The target is a DUF402 domain-containing protein.

Target sequence: MAEANPRQGELIVARNRKYDGLAHWVVPGRYLGEDEHGHWIFQGTNEFISRPGAALYTASDAVLLVPHGGDWVATFYDDAHPGGVELYIDLATDFGWRRIRPGVVEFHMVDMDLDVVRTKERGLYVDDEDEFAHHRVLMNYPAELCTRMEEACAELVDAVASRRAPFDGRDAAWFTLGRTLP

Starting nanobody, numbered sequentially along the chain: QVQLQESGGGLVQAGGSLRLSCTASGRTSSVKAMGWFRQAPGKEREFVATVDLLFSNTDYADSVKGRFTISRDNAKNTVYLQMNSLKPEDTAVYYCAAARDLWLRRVSEADYWGQGTQVTVSS

The two are predicted to dock like this:
């Protein structure tokens, strides 16, 4: 799984792609550690993120959870997030880890359109269902993959709503660790 | 489906100020960026200002930097364009735009448009 053996503080480059292979967002972070749920990465404020044709800067501290066996990646935002986003979960597949050079590890995934989002203003909802429906036809998603993504999405909604681990507040300790990195 | 409603346009003397508002309704969760474009008589619609709705990154056309400020009210699904030190060349129909992507700088990147509001700056 994490064959690259990331160490605390190393640069983790989260490299996303769409199902058709086109490059998507690239987001830098620093490795925090591992627990029973997966690998945790700190993505700090004011980090440059980009995709072909676009670039932005992050606006709050975040921690990313890459689960050991999941079909999703979760970003937890701190309370200072300017848009009030608390949790943003990307449905995804084809996870991989690769050491690029000493101190630098790449995590890559294929973004599968669906998102589970919680914000202060709206609460918990699923985003981009129409985009998923469109892309499954346009990009010819295998039927078994579509079923897997839909089932993972439904389970996530229930887990987040019920505050089941890892959505039980444990991200707070990871935020504390991330903010202490040199 | 997202609907955009602009307000706040009007007639103002050069050097004056106006504040435009744009409220989004419908399936607003799909909106990732909002912005303003404008079209003067006989010209192509051009970019004015944008804000992404995840990180609140803003950007402006060079012609308005320092004079215009885009801002957002999260609770009301509303963006504002504060236009100060207005010049006759700012005269145009101003259109609110929204995108389902975080990046909105070109007409082709907008997924939704408002009806437009006229801003006229007299010398």

The structures and outcomes described here all come from computational prediction, and none has been measured.

## Trial 1: S56L

Binder S56, in CDR2, only grazes target P82. S56L appears to have no effect on predicted binding. The leucine does settle against P82, while binder F55 trades target Y77 for I49, so the gain and loss may cancel. The starting design remains the running best.

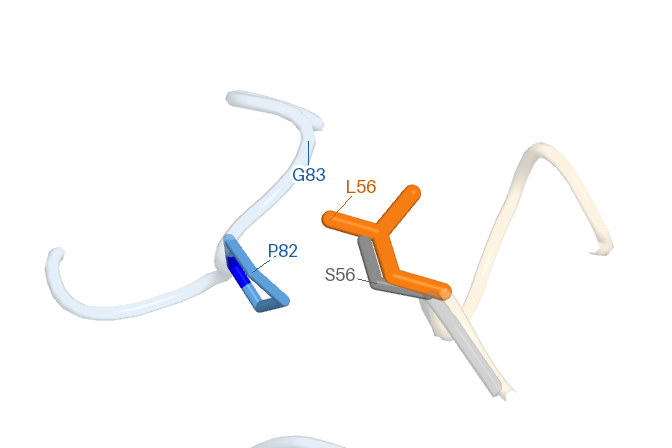
S56L beside target P82 and G83, with the old side chain in gray, the new one in orange and target residues in blue. Only one of the repeated predictions is pictured each time, with dashes for its possible hydrogen bonds; the description keeps to bonds found in a majority of the models.

## Trial 2: F55W

Binder F55, in CDR2, lies against target T58, A59 and Y77. The F55W variant brings neither gain nor loss in predicted binding and is set aside. Tryptophan keeps those contacts and adds target Y57 and H81, and binder L54 now also packs against H81. The site seems to accommodate a larger ring without rewarding it.

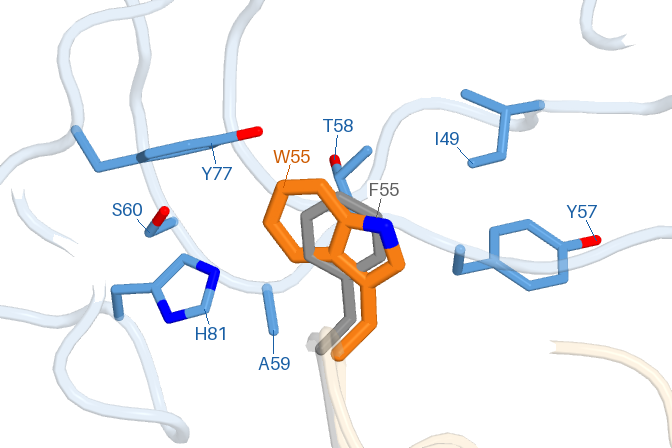
F55W among target Y57, T58, A59, Y77 and H81.

## Trial 3: S56G

S56G removes the binder side chain that brushes target P82. In the prediction it falls far short of the running best, and the binder cannot be placed reliably. So slight a contact hardly explains this; more likely, glycine makes the CDR2 backbone too flexible.

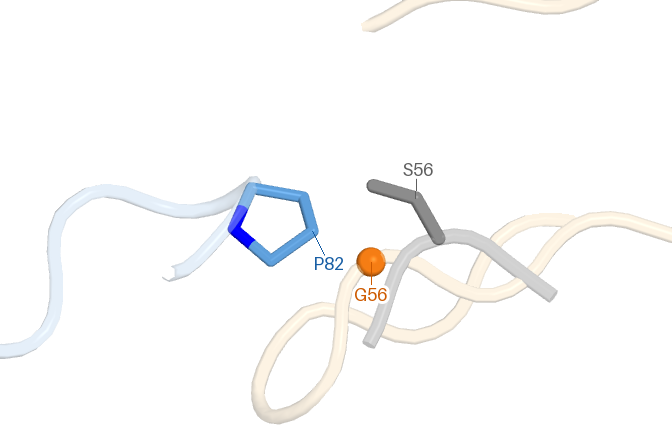
S56G next to target P82.

## Trial 4: S29D

Binder S29, in CDR1, rests on target Y125. With S29D, the binder is expected to bind about as well as before, and serine stays. The aspartate forms a salt bridge with target R122 but sits near the like charge of target D127, which may offset it. Binder R27 also loses its salt bridge to target D130, and binder W103 its contact with target L56.

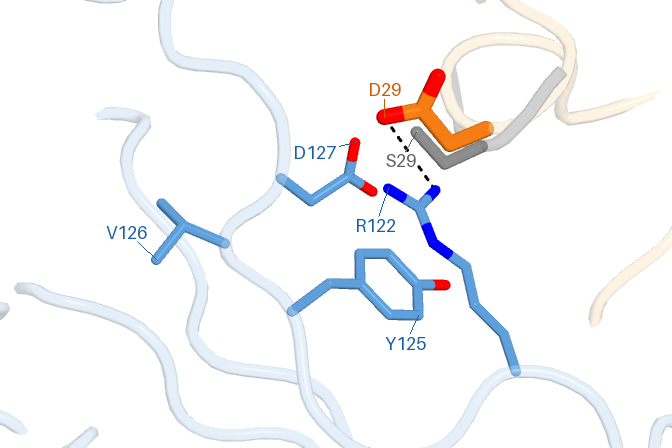
S29D with target R122, Y125 and D127.

## Trial 5: D101F

Binder D101, in CDR3, forms a salt bridge with target R51, and D101F replaces its carboxylate with a neutral ring. Predicted binding goes sharply downward, with no dependable pose. The probable cause is the lost charge pairing, though the ring's bulk may contribute.

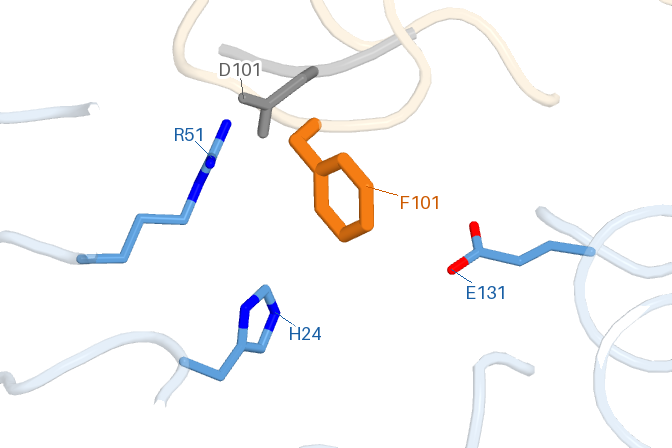
D101F with target H24, R51 and E131.

## Trial 6: K32R and F55I

Binder K32, in CDR1, pairs with target D127 and D128, while binder F55 covers target T58, A59 and Y77. Together, K32R and F55I appear to impair predicted binding severely, and no convincing complex emerges. Arginine keeps the charge but changes its reach and shape, and isoleucine puts a branched chain where a flat ring was. Either could be responsible.

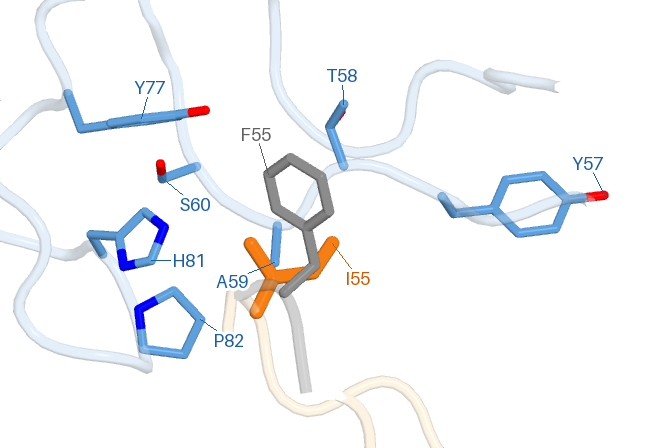
F55I laid onto the earlier design's pose, near target T58, A59, Y77 and H81.

## Trial 7: N57S

Binder N57, in CDR2, packs against target L56 and Y57 and hydrogen-bonds to the Y57 backbone. The N57S variant is predicted to bind far worse and is dropped. There is no trustworthy pose to inspect, but serine is plausibly too short to engage this target strand as asparagine does.

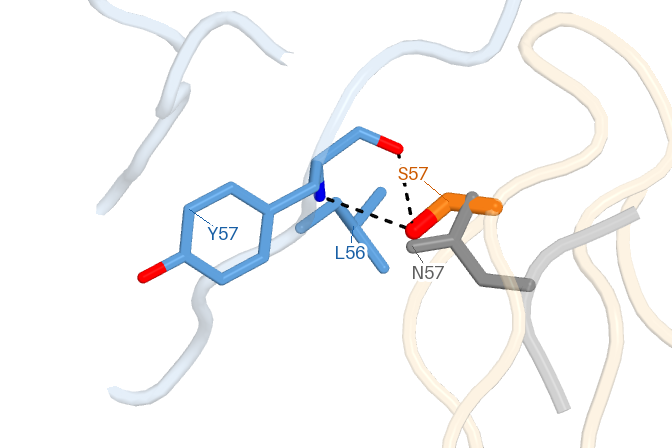
N57S beside target L56 and Y57.

## Trial 8: S29W

S29W puts a large ring where the binder's serine meets target Y125. In predicted binding it matches the running best, which stays unchanged. Tryptophan spreads across target R122 as well as Y125, so extra surface alone seems to be worth little here.

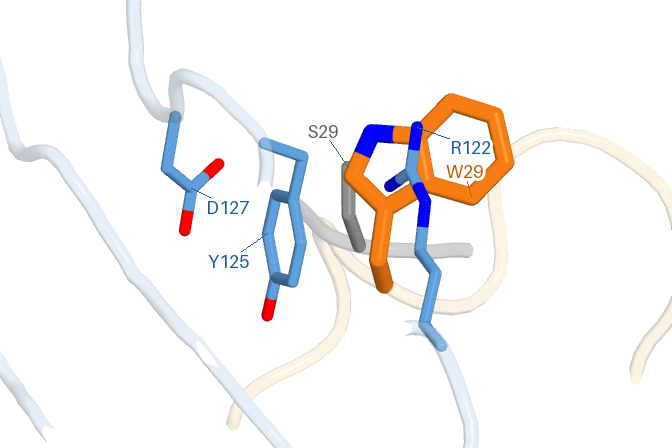
S29W with target R122, Y125 and D127.

## Trial 9: S29H and L102Y

Binder S29 touches target Y125, and binder L102, in CDR3, sits against target W25 and L56. With S29H and L102Y, the design ends up binding better in the prediction and becomes the running best.

H29 packs against target R122 and Y125 and hydrogen-bonds to R122. Y102 keeps target L56, gives up W25 and forms a hydrogen bond to target Y88. Elsewhere, binder F55 gains target H81 and binder W103 loses target L56. Both new rings combine packing with a polar contact, which may explain the gain, but this trial cannot apportion it.

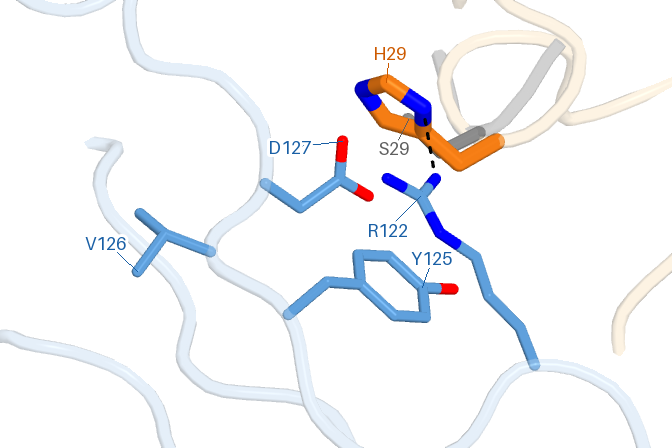
S29H with target R122, Y125 and D127.

## Trial 10: L54A

Binder L54, in CDR2, hydrogen-bonds through its backbone to target H81, and L54A trims its side chain to a methyl group. Predicted binding drops steeply, leaving no reliable placement. Alanine could make the same backbone bond, so the leucine side chain probably matters for filling space or shaping the loop.

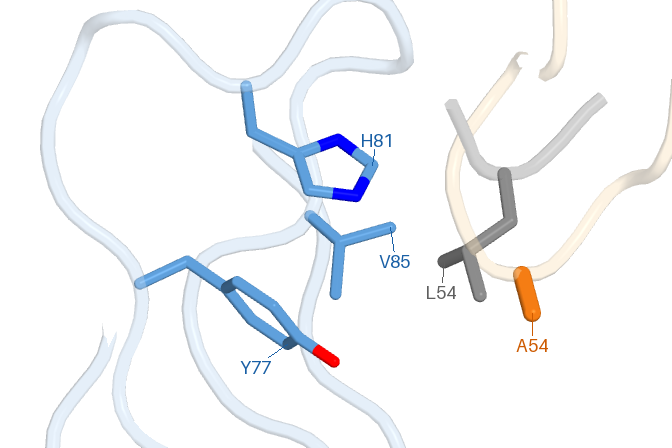
L54A near target Y77, H81 and V85.

## Trial 11: L54F

L54F puts an aromatic ring on the same binder residue, whose backbone bonds to target H81. The substitution appears to improve predicted binding, and it joins H29 and Y102 in the running best.

F54 nestles among target Y77, H81, V85 and Y88. The backbone bond goes, as do the salt bridge from binder R100 to target D130 and the hydrogen bond from binder W103 to the backbone of target G53. Filling this largely aromatic pocket apparently outweighs those polar losses.

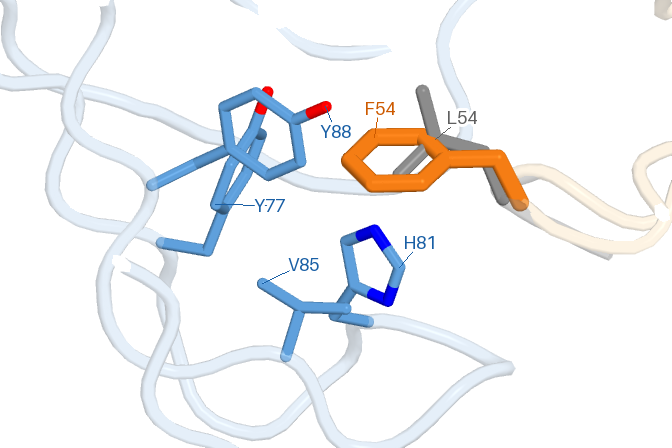
L54F among target Y77, H81, V85 and Y88.

## Trial 12: F54L and S56D

In the running best, binder F54 occupies that pocket and binder S56 now packs against target P82. The variant with F54L and S56D is predicted to bind worse and is discarded.

Leucine gives up the pocket contacts, while the polar contacts of binder residues 54, 100 and 103 return. D56 still touches target P82, but binder framework residue N74 loses its hydrogen bond to the P82 backbone. Losing the ring is a likely cause, although the aspartate may share in it.

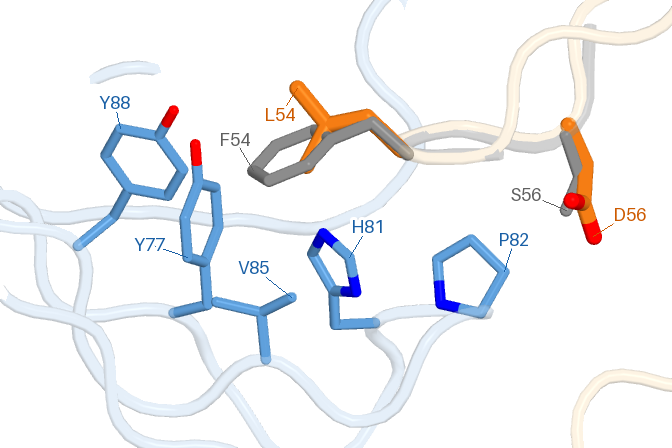
F54L and S56D with target Y77, H81, P82, V85 and Y88.

## Trial 13: D52N

Binder D52, in CDR2, lies against target L56, and D52N removes its charge while nearly preserving its shape. The variant is predicted to underperform the running best. N52 still touches target L56, but binder N57 no longer does. The carboxylate may help hold the loop so that N57 sits properly.

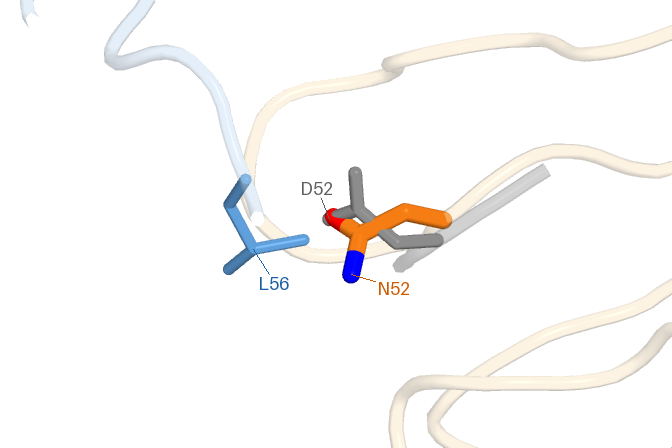
D52N beside target L56.

## Trial 14: F55M

Binder F55 now contacts target L56, T58, A59, Y77 and H81. With F55M, modelled binding ends up weaker, so phenylalanine stays. Methionine keeps T58, A59 and H81 but misses L56 and Y77. Binder F54 also loses target Y88, and binder W103 comes off target A54 and A55, suggesting that a rigid ring here helps seat both CDR2 and CDR3.

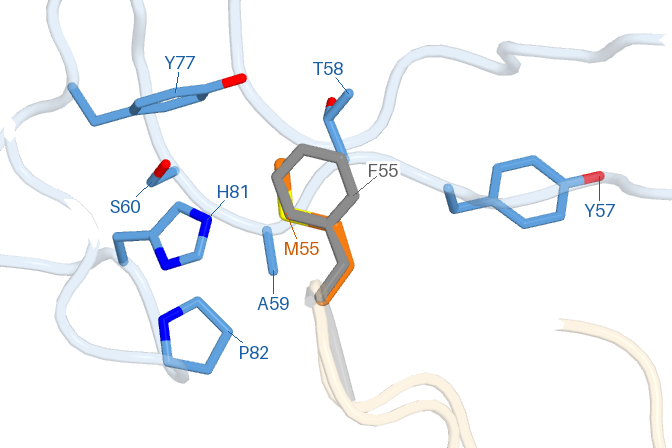
F55M with target T58, A59, Y77 and H81.

## Trial 15: N57Q

N57Q adds a methylene to the binder amide that rests on target L56 and Y57 and bonds to the Y57 backbone. The predicted direction for binding is steeply downward. Glutamine retains the hydrogen bond and the L56 contact, losing only the packing against Y57. That hardly accounts for so large an effect, though the longer chain may be strained in making the same bond.

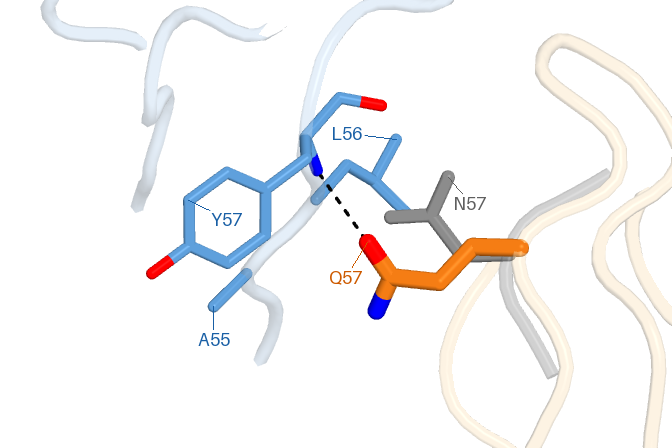
N57Q with target A55, L56 and Y57.

## Trial 16: N57G

N57G removes the binder side chain that meets target L56 and Y57 altogether. It appears to impair predicted binding greatly, and glycine makes no lasting contact with the target. Taken with serine and glutamine, this suggests that the position needs both the amide and the length of asparagine.

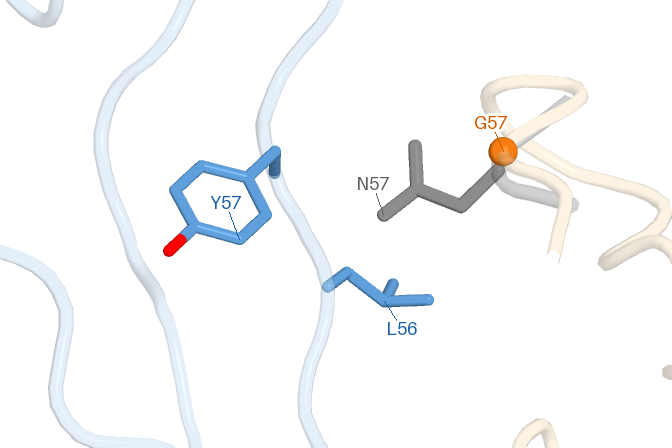
N57G beside target L56 and Y57.

## Trial 17: D52A and W103L

Binder D52 touches target L56, and binder W103, in CDR3, lies over target A54 and A55. The variant with D52A and W103L is computed to bind far worse and is not kept.

A52 only skims target L56, and L103 scarcely reaches target G53. The binder's CDR2 contacts also shift: F54 leaves target Y77 and Y88 and picks up G83, F55 exchanges target T58 for I49, and S56 forms a main-chain hydrogen bond with target Y57. The smaller side chains may let the binder slip, but their effects cannot be separated.

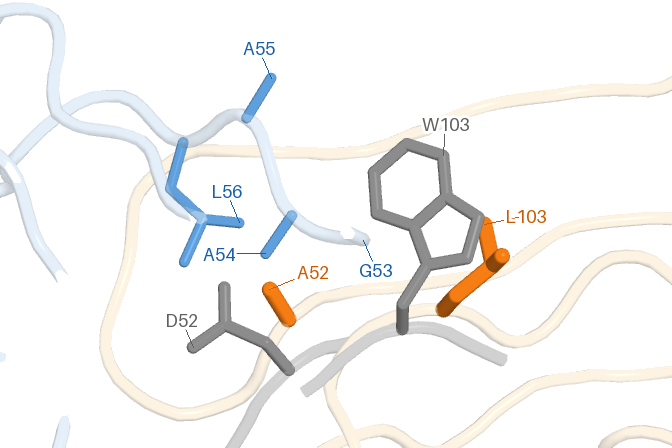
W103L and D52A with target G53, A54, A55 and L56.

## Trial 18: F54L and Y102L

Binder F54 sits among target Y77, H81, V85 and Y88, and binder Y102, in the current pose, packs against target W25 and L56. F54L and Y102L restore both original leucines, leaving only H29 changed from the start. The pair is predicted to trail the running best by a wide margin.

L54 returns to its backbone bond with target H81, L102 touches target W25 and L56, and binder F55 loses target L56 and H81. New hydrogen bonds from binder T28 and N77 to target R122, and packing of binder H29 against target Y125, do not compensate. The rings at 54 and 102, taken together, therefore seem to matter more than the histidine.

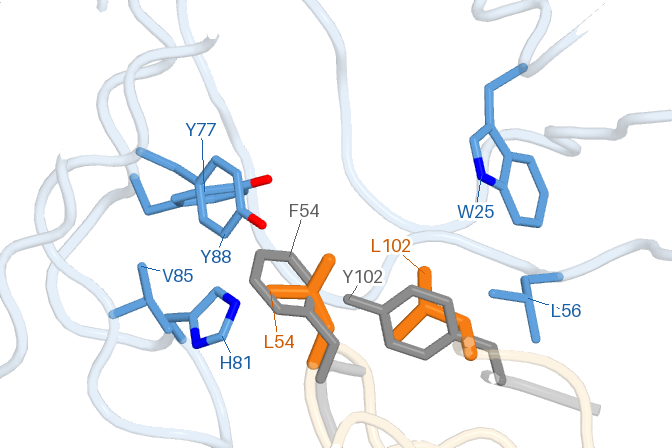
F54L and Y102L with target W25, L56, Y77, H81, V85 and Y88.

## The overall best and what the target favors

The overall best is the design from trial 11, carrying S29H, L54F and L102Y. It is predicted to bind far better than the start, with moderate confidence in the modelled interface.

Final sequence: QVQLQESGGGLVQAGGSLRLSCTASGRTHSVKAMGWFRQAPGKEREFVATVDLFFSNTDYADSVKGRFTISRDNAKNTVYLQMNSLKPEDTAVYYCAAARDYWLRRVSEADYWGQGTQVTVSS

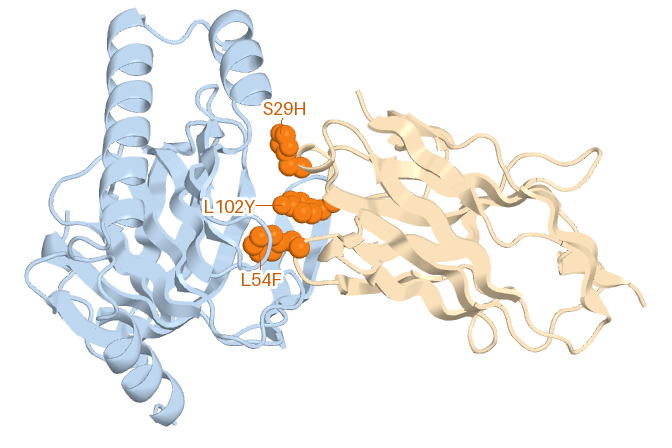
The whole final complex, with the target in pale blue, the binder in pale orange and side chains that differ from the start as orange spheres.

The predictions favor an interface built around aromatic packing from CDR2. Binder position 54 does best with phenylalanine, in the pocket of target Y77, H81, V85 and Y88. Position 55 suits a ring over target T58, A59 and Y77, with tryptophan doing about as well as phenylalanine. Beside them, the preference is for asparagine at 57, bonded to the backbone of target Y57, and aspartate at 52.

In CDR3, the predictions favor an acid at 101 facing target R51. The best design also has Y102 against target W25 and L56 and W103 over target A54 and A55, though neither position is varied alone. Binder R27 and K32 supply positive charges for target D130 and D127, respectively, again without an isolated test. Position 29 tolerates very different side chains, and 56 accepts leucine as well as serine.

The changes to avoid, on these predictions, are glycine at 56, a shorter or longer side chain at 57, a smaller one at 54, loss of the ring at 55, and removal of the acids at 52 and 101. Added contacts with target P82 or R122 bring little on their own; the clearest predicted gain comes from filling the aromatic pocket while keeping binder D52, N57 and D101 in place.